Q: What surface of the target does this nanobody cover?

A: It lies along a strand of an 8-oxo-dGTP diphosphatase from Spirochaetota and spreads onto neighbouring loops and a helix. CDR3 follows the strand, while CDR2 and part of the framework meet the loops. Every structure here is computed, and each effect reflects how a prediction model rates the interface, not a measurement.

Q: Here is the target: MRSMRVVAAVIIKDGRIFAAQRNAFGPLAGKWEFPGGKIKEGESPVCALKREIREELGIEIEVHSPFLTVDHSYPTFDITLESYRCSLTEGTITLNEHLSCGWFSLEELERLDWAAADLPIVSHLGRELG

And the starting nanobody: QVQLVESGGGSVQAGGSLRLSCAASGSISSFNLLAWFRQAPGKGREGVAVIISRSSVMDAVKGRFTISQDNAKNTLYLQMNSLKPEDTAMYYCAAGTRRLFPGVGDPYPPWKYWGQGTQVTVSS

Folding the sequences together gives this model.
């Protein structure tokens, strides 16, 4: 079974969690996600995550620790989503690829229309922070 | 309160070009989300090109389509080059205002305004 390795950032600031809305393309169009992307060949997960966040949001992050790894099957592909606890270190958010974003409380996060692979991360946050 | 009207559609041979225009009744610069969508017969509506802080297009049209805006003319454009039969669809422009930090219980779609569409037909 072929699975994409994807990293994602769980960025927490002042008790609120960052989430972003995917662009208008493809089967996950407009779904909410924890931002990140594919790991390139020869790239560490930490380097991939910093690169993706810089490219997508124009900010720098510190990657602290693994949070949750999710294996998920979509109709046309499989994903291994490796999420990490992160903090914002530098910059002002610019949406280069996402339609929208925000800093959400746990209650607010639960109302977003999440990509399916990201739902276990939301549930885990509820157990950790609730 | 804002009307969007598409024009520039029509029939063209494969390999040809068309430029779609979307005229707005209100200031287009007041929106921070601008896009073109399309809907082919028997398919759902899909995003084709979007302007956020940068422009982007769907993979199937990369290198062929370009989205742009002219705030002075209050118009959104879609330049479509090297057209293929699979590009045949009704094309819609859309506009919205995203909030960088949306409030609780604000799950509205970001696309508040839609045009009526303009047909593009590409013959082989």
């Amino acid at each position: 079974m072929r699975s994409m390795r994807v990293v994602a950032a769980v960025i927490i600031k002042d008790g609120r969690i960052f989430a972003a809305q995917r662009n208008a393309f493809g089967p996950l169009a407009g779904k909410w996600e924890f931002p990140g992307g594919k790991i390139k060949e020869g790239e560490s997960p930490v380097c991939a995550l910093k690169r993706e966040i810089r490219e997508e949001l124009g900010i720098e992050i510190e990657v602290h620790s693994p949070f949750l790894t999710v294996d998920h099957s979509y109709p046309t592909f499989d994903i291994t989503l490796e999420s990490y606890r992160c903090s914002l270190t530098e910059g002002t958010i610019t949406l280069n690829e996402h339609l929208s974003c925000g800093w959400f409380s746990l209650e607010e996060l639960e109302r977003l229309d999440w990509a399916a692979a990201d739902l276990p991360i939301v549930s885990h946050l509820g157990r950790e922070l609730g | 309160q804002v009307q969007l009207v598409e024009s520039g559609g029509g029939s063209v041979q494969a390999g040809g070009s068309l430029r779609l225009s979307c005229a707005a009744s209100g200031s287009i610069s007041s929106f921070n989300l601008l896009a073109w969508f399309r809907q082919a017969p028997g398919k759902g509506r899909e995003g084709v090109a979007v302007i956020i802080s940068r422009s982007s297009v769907m993979d199937a049209v990369k290198g062929r389509f370009t989205i742009s805006q002219d705030n002075a003319k209050n118009t959104l454009y879609l330049q479509m080059n090297s057209l293929k039969p699979e590009d045949t669809a009704m094309y819609y422009c859309a506009a919205g205002t995203r909030r960088l930090f949306p409030g609780v219980g604000d799950p509205y779609p970001p696309w508040k305004y839609w045009g009526q569409g303009t047909q593009v037909t590409v013959s082989s």

Numbering is sequential along each chain, not by an antibody scheme. What happens with binder serine 53 to asparagine and leucine 100 to tyrosine?

A: Ser53, in CDR2, hydrogen-bonds to target Asn96 and the backbone of Leu95. Leu100, in CDR3, rests against target Leu95 and Cys101. Predicted affinity falls sharply, and no reliable binding arrangement emerges. Asparagine may not fit where serine bonds, or tyrosine's hydroxyl may suit the greasy patch poorly, but the two cannot be separated.

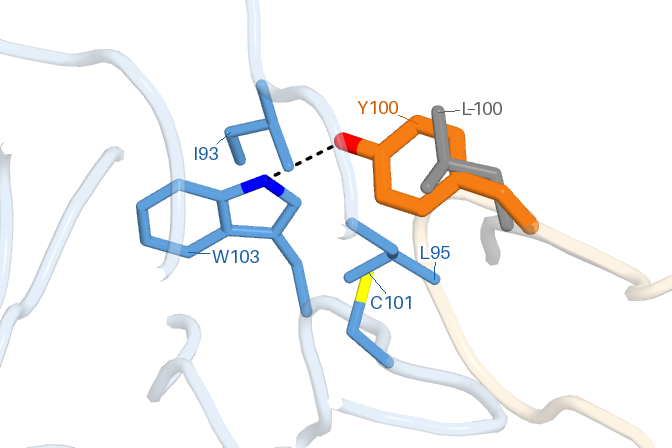
Leucine 100 to tyrosine, with the old side chain gray, the new one orange and target Ile93, Leu95, Cys101 and Trp103 blue. Only one of the repeated predictions is pictured each time, with dashes for its possible hydrogen bonds; the description keeps to bonds found in a majority of the models.

Q: What about valine 57 to tyrosine with arginine 98 to lysine?

A: Val57, in CDR2, grazes target Phe25, and Arg98, in CDR3, lies against target Leu95, Leu99 and Ser100. This mutant comes out ahead in the prediction and becomes the best design so far. Tyr57 still only grazes Phe25 and Lys98 keeps just Leu95, but binder Arg99 gains a backbone-to-backbone hydrogen bond with target Cys101. The smaller lysine may let CDR3 settle against the strand, though neither replacement is isolated.

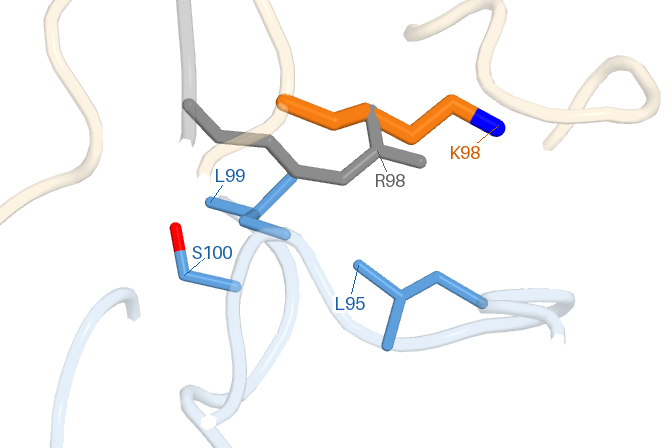
Arginine 98 to lysine beside target Leu95, Leu99 and Ser100.

Q: And phenylalanine 101 to tyrosine, in CDR3?

A: Phe101 pairs its backbone with target Cys101 and leans on Gly102 and Trp103. Computed binding is about the same, so phenylalanine stays. Tyr101 only brushes those residues, while binder Arg54 loses its salt bridge to target Glu97 and binder Val104 its packing against target Glu108. The contacts do not explain why this costs so little.

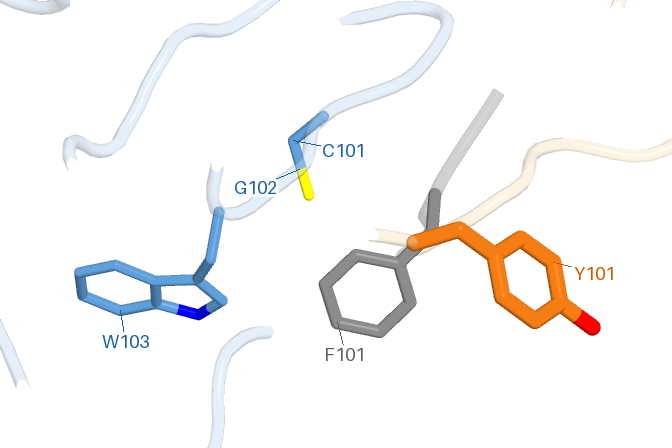
Phenylalanine 101 to tyrosine beside target Cys101, Gly102 and Trp103.

Q: How does tyrosine 57 to arginine with arginine 99 to lysine fare?

A: Tyr57 skims target Phe25, and Arg99 uses its backbone to hydrogen-bond with target Ser100 and Cys101. The mutant underperforms badly in silico and is dropped. It cannot be placed on the target with confidence, so the cause is unclear. Since lysine keeps the charge and backbone at 99, the new charge near Phe25 is a suspect, but no more.

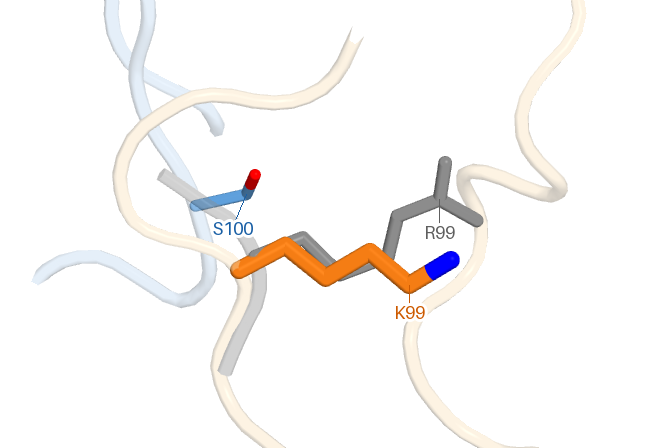
Arginine 99 to lysine beside target Ser100.

Q: What comes of arginine 99 to leucine, leucine 100 to phenylalanine and valine 104 to alanine?

A: Arg99 makes those backbone bonds, Leu100 touches target Cys101, and Val104 sits against Glu108 and Arg111 in the target helix. Predicted affinity increases, and all three CDR3 replacements carry forward. Leu99 keeps the Cys101 bond, Phe100 reaches target Leu95 as well as Cys101, and Ala104 makes only light contact. Binder Pro107 also gains target Leu112. Fuller hydrophobic packing plausibly helps, but the credit belongs to the group.

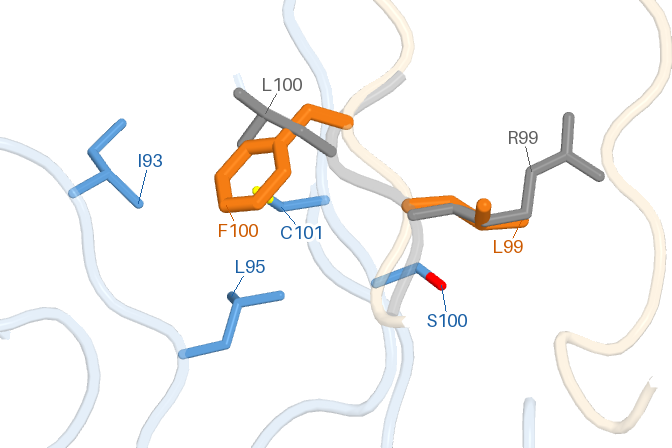
Arginine 99 to leucine and leucine 100 to phenylalanine beside target Ile93, Leu95, Ser100 and Cys101.

Q: And phenylalanine 101 to alanine with glycine 103 to valine?

A: Phe101 now nestles against target Trp32 and Phe104, its backbone bonded to Cys101. Gly103 lightly touches target Arg16, Trp103 and Glu108. Predicted affinity holds level, and neither replacement is kept. Ala101 merely brushes Cys101 and Phe104, and Val103 skims target Arg111 and Leu112. The ring may be dispensable here, unless valine somehow compensates.

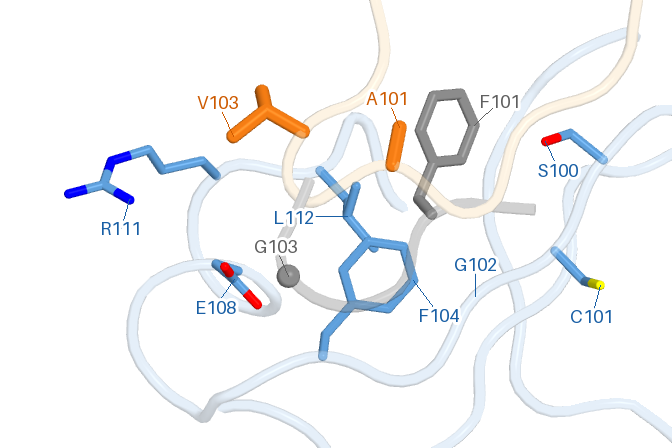
Phenylalanine 101 to alanine and glycine 103 to valine near target Cys101, Phe104, Arg111 and Leu112.

Q: What does phenylalanine 101 to tyrosine do in this version of the loop?

A: Phe101 starts with the same contacts to target Trp32, Phe104 and Cys101. The mutant ties in silico and is set aside. Tyr101 pairs its backbone with target Cys101 and Trp103 and lies against Phe104 and Glu108. The added bond may offset the lost Trp32 contact.

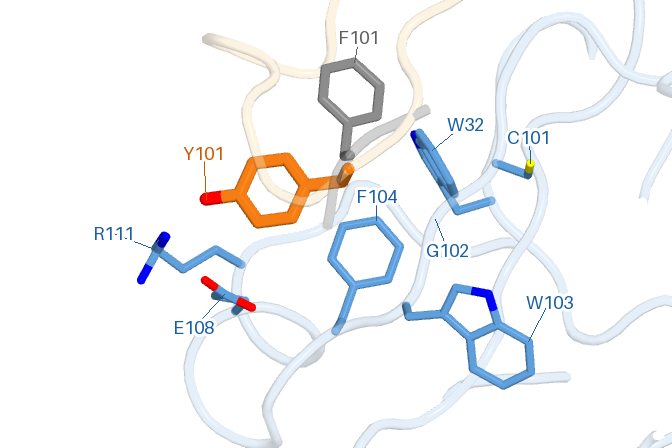
Phenylalanine 101 to tyrosine among target Trp32, Cys101, Trp103, Phe104 and Glu108.

Q: What about alanine 104 to glutamate?

A: Binder Ala104 scarcely meets target Phe104 and Glu108. Computed binding hardly moves, so alanine remains. Glu104 only grazes Glu108, and perhaps turns toward solvent, where the like charges would matter little.

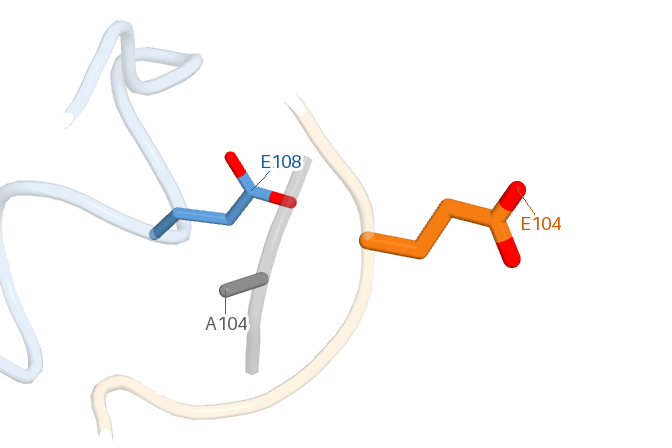
Alanine 104 to glutamate beside target Glu108.

Q: And leucine 99 to glutamine?

A: Leu99 shares a backbone hydrogen bond with target Cys101. Computed binding goes up, making this the best design so far. Gln99 forms the same bond, so the contacts offer no explanation. A polar side chain may simply be more comfortable where leucine finds nothing to bury itself against.

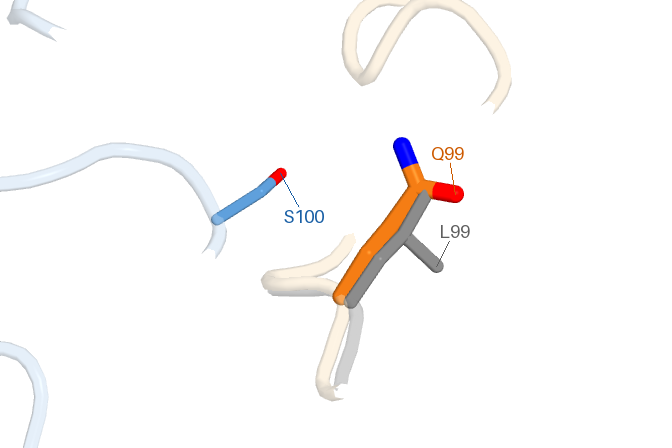
Leucine 99 to glutamine beside target Ser100.

Q: What follows from leucine 33 to phenylalanine, phenylalanine 101 to serine and glycine 103 to lysine?

A: Leu33, in CDR1, touches target Leu99. Phe101 meets target Trp32 and Phe104 and pairs with the backbone of Cys101 and Trp103, while Gly103 skims target Arg16 and Glu108. Predicted affinity decreases steeply, and the mutant is discarded. With no dependable complex to inspect, crowding at 33, a polar residue at 101 and a positive charge near Arg16 are all only possibilities.

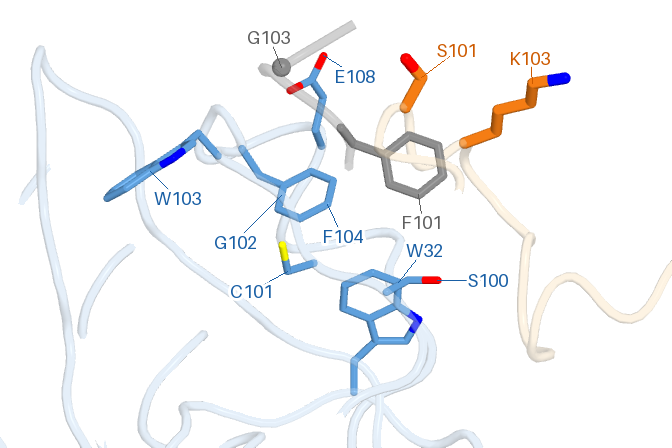
Phenylalanine 101 to serine and glycine 103 to lysine, laid onto the earlier design's pose near target Trp32, Trp103, Phe104 and Glu108.

Q: How about phenylalanine 101 to tyrosine with glycine 103 to serine?

A: Phe101 again holds the target strand and Trp32, with Gly103 just reaching target Arg16 and Glu108. The prediction is about even, and neither replacement is adopted. Tyr101 and Ser103 reproduce the old contacts, suggesting that their hydroxyls fit but find no useful partner.

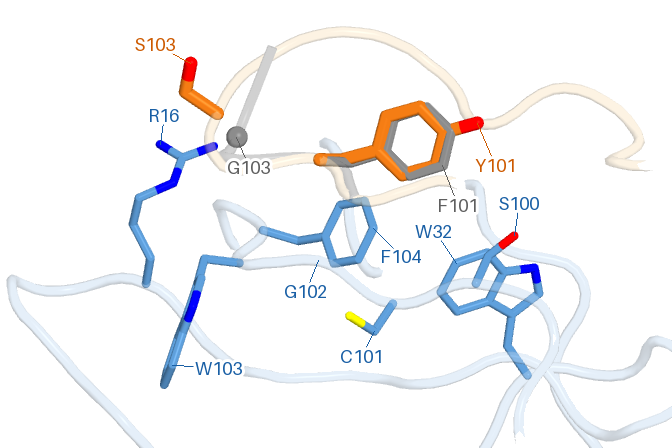
Phenylalanine 101 to tyrosine and glycine 103 to serine near target Arg16, Trp32, Trp103 and Phe104.

Q: And phenylalanine 101 to tyrosine alone, now with binder Gln99 present?

A: Phe101 has its ring on target Trp32 and Phe104 and its backbone bonded to Cys101 and Trp103. Predicted affinity is essentially unchanged, so phenylalanine stays. Tyr101 preserves all of this, and the two rings appear interchangeable.

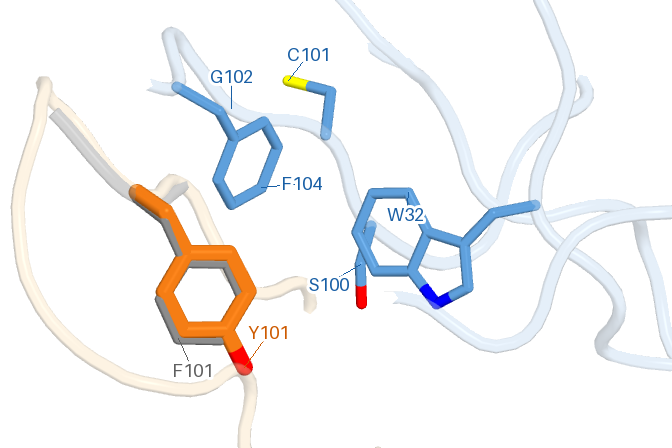
Phenylalanine 101 to tyrosine beside target Trp32, Cys101 and Phe104.

Q: What if phenylalanine 101 to tyrosine comes with proline 102 to tyrosine?

A: Phe101 has those same partners, while Pro102 hardly reaches target Arg16 and Trp103. This mutant outperforms the best design so far in silico, and both replacements are kept. Tyr101 retains the old contacts, Tyr102 presses against Arg16 and Trp103, and binder Pro107 gains target Phe104. Since tyrosine at 101 alone is neutral, Tyr102 probably supplies the gain. Its broad ring suits the flat groups of arginine and tryptophan.

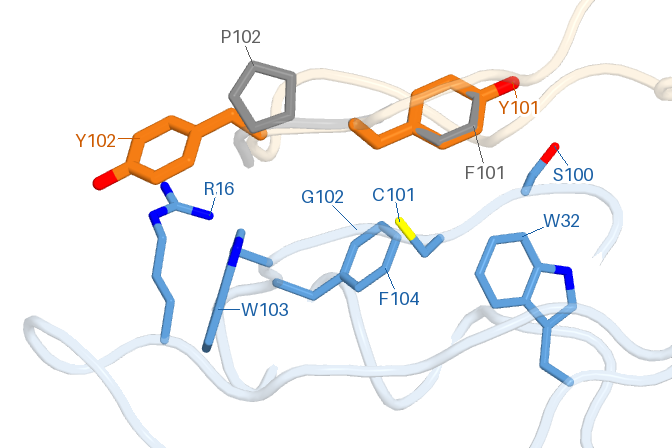
Phenylalanine 101 to tyrosine and proline 102 to tyrosine near target Arg16, Trp32, Trp103 and Phe104.

Q: What about phenylalanine 100 to valine with aspartate 106 to glutamate?

A: Phe100 covers target Ile93, Leu95 and Cys101, and Asp106, also in CDR3, forms a salt bridge with target Arg111. Computed binding stays roughly level, and the mutant is not carried forward. Val100 keeps only Cys101, and Glu106 just brushes Arg111. The lost contacts apparently matter less than their appearance suggests.

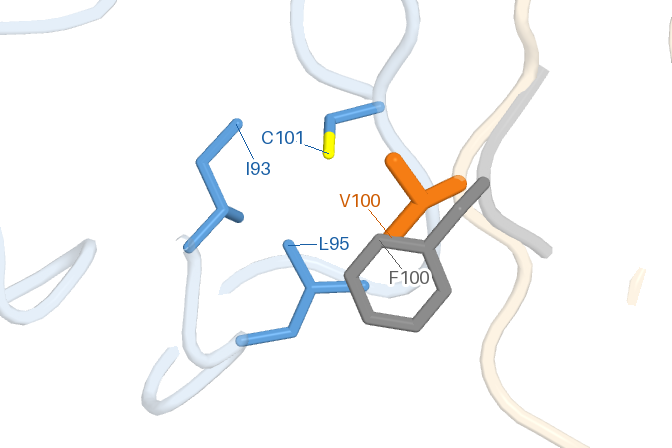
Phenylalanine 100 to valine beside target Ile93, Leu95 and Cys101.

Q: And proline 107 to leucine?

A: Pro107, in CDR3, rests on target Trp32, Phe104 and Leu112. Predicted affinity rises, and leucine is kept. Leu107 retains only Leu112, and binder Asp106 loses its salt bridge to target Arg111, so the contacts do not account for the gain. Removing proline's backbone constraint may let the loop relax.

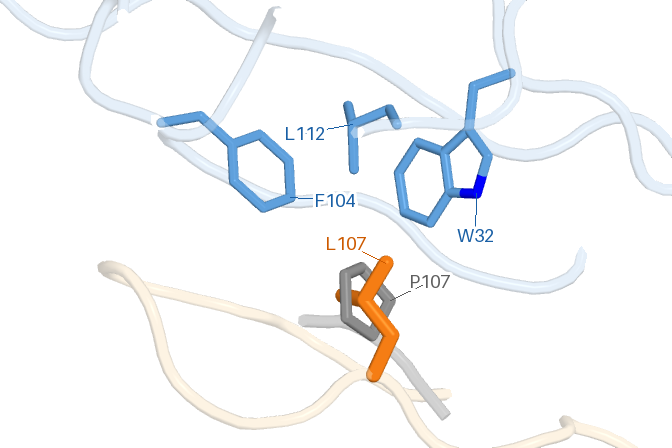
Proline 107 to leucine beside target Trp32, Phe104 and Leu112.

Q: Which design is best overall?

A: That last mutant: QVQLVESGGGSVQAGGSLRLSCAASGSISSFNLLAWFRQAPGKGREGVAVIISRSSYMDAVKGRFTISQDNAKNTLYLQMNSLKPEDTAMYYCAAGTKQFYYGAGDLYPPWKYWGQGTQVTVSS

It carries Tyr57, Lys98, Gln99, Phe100, Tyr101, Tyr102, Ala104 and Leu107. It comes out far ahead of the start in the prediction, with a confidently modelled interface.

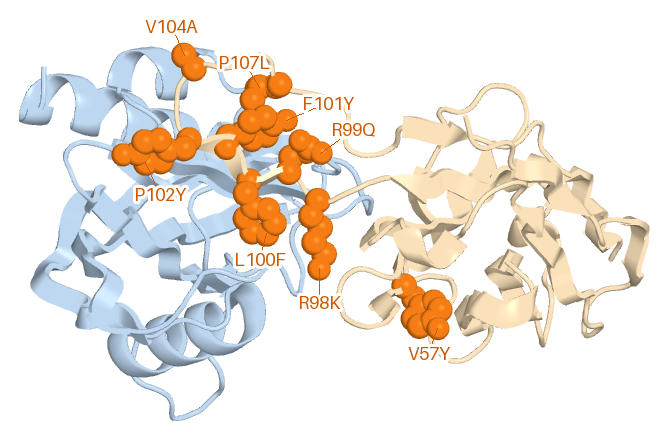
The whole final complex, with the target pale blue, the binder pale orange and side chains that differ from the start as orange spheres.

Q: What does this target want from a binder?

A: The predictions favor a CDR3 whose backbone, at 99, 101 and 103, pairs with the target strand at Cys101 and Trp103. Around that pairing they prefer glutamine over leucine at 99, tyrosine at 102 against target Arg16 and Trp103, and leucine over proline at 107 beside target Leu112. Binder position 100 accommodates hydrophobic side chains of different sizes, and 101 takes phenylalanine or tyrosine equally. Hydrophobic binder residues Leu33, Pro110 and Trp111 cover target Leu99, while binder Val50 and Met58 cover target Phe25. The salt bridge to target Arg111 seems optional.

The predictions disfavor asparagine at 53 with tyrosine at 100, arginine at 57 with lysine at 99, and phenylalanine at 33 with serine at 101 and lysine at 103. These are combinations to avoid, since no single member is shown to be responsible.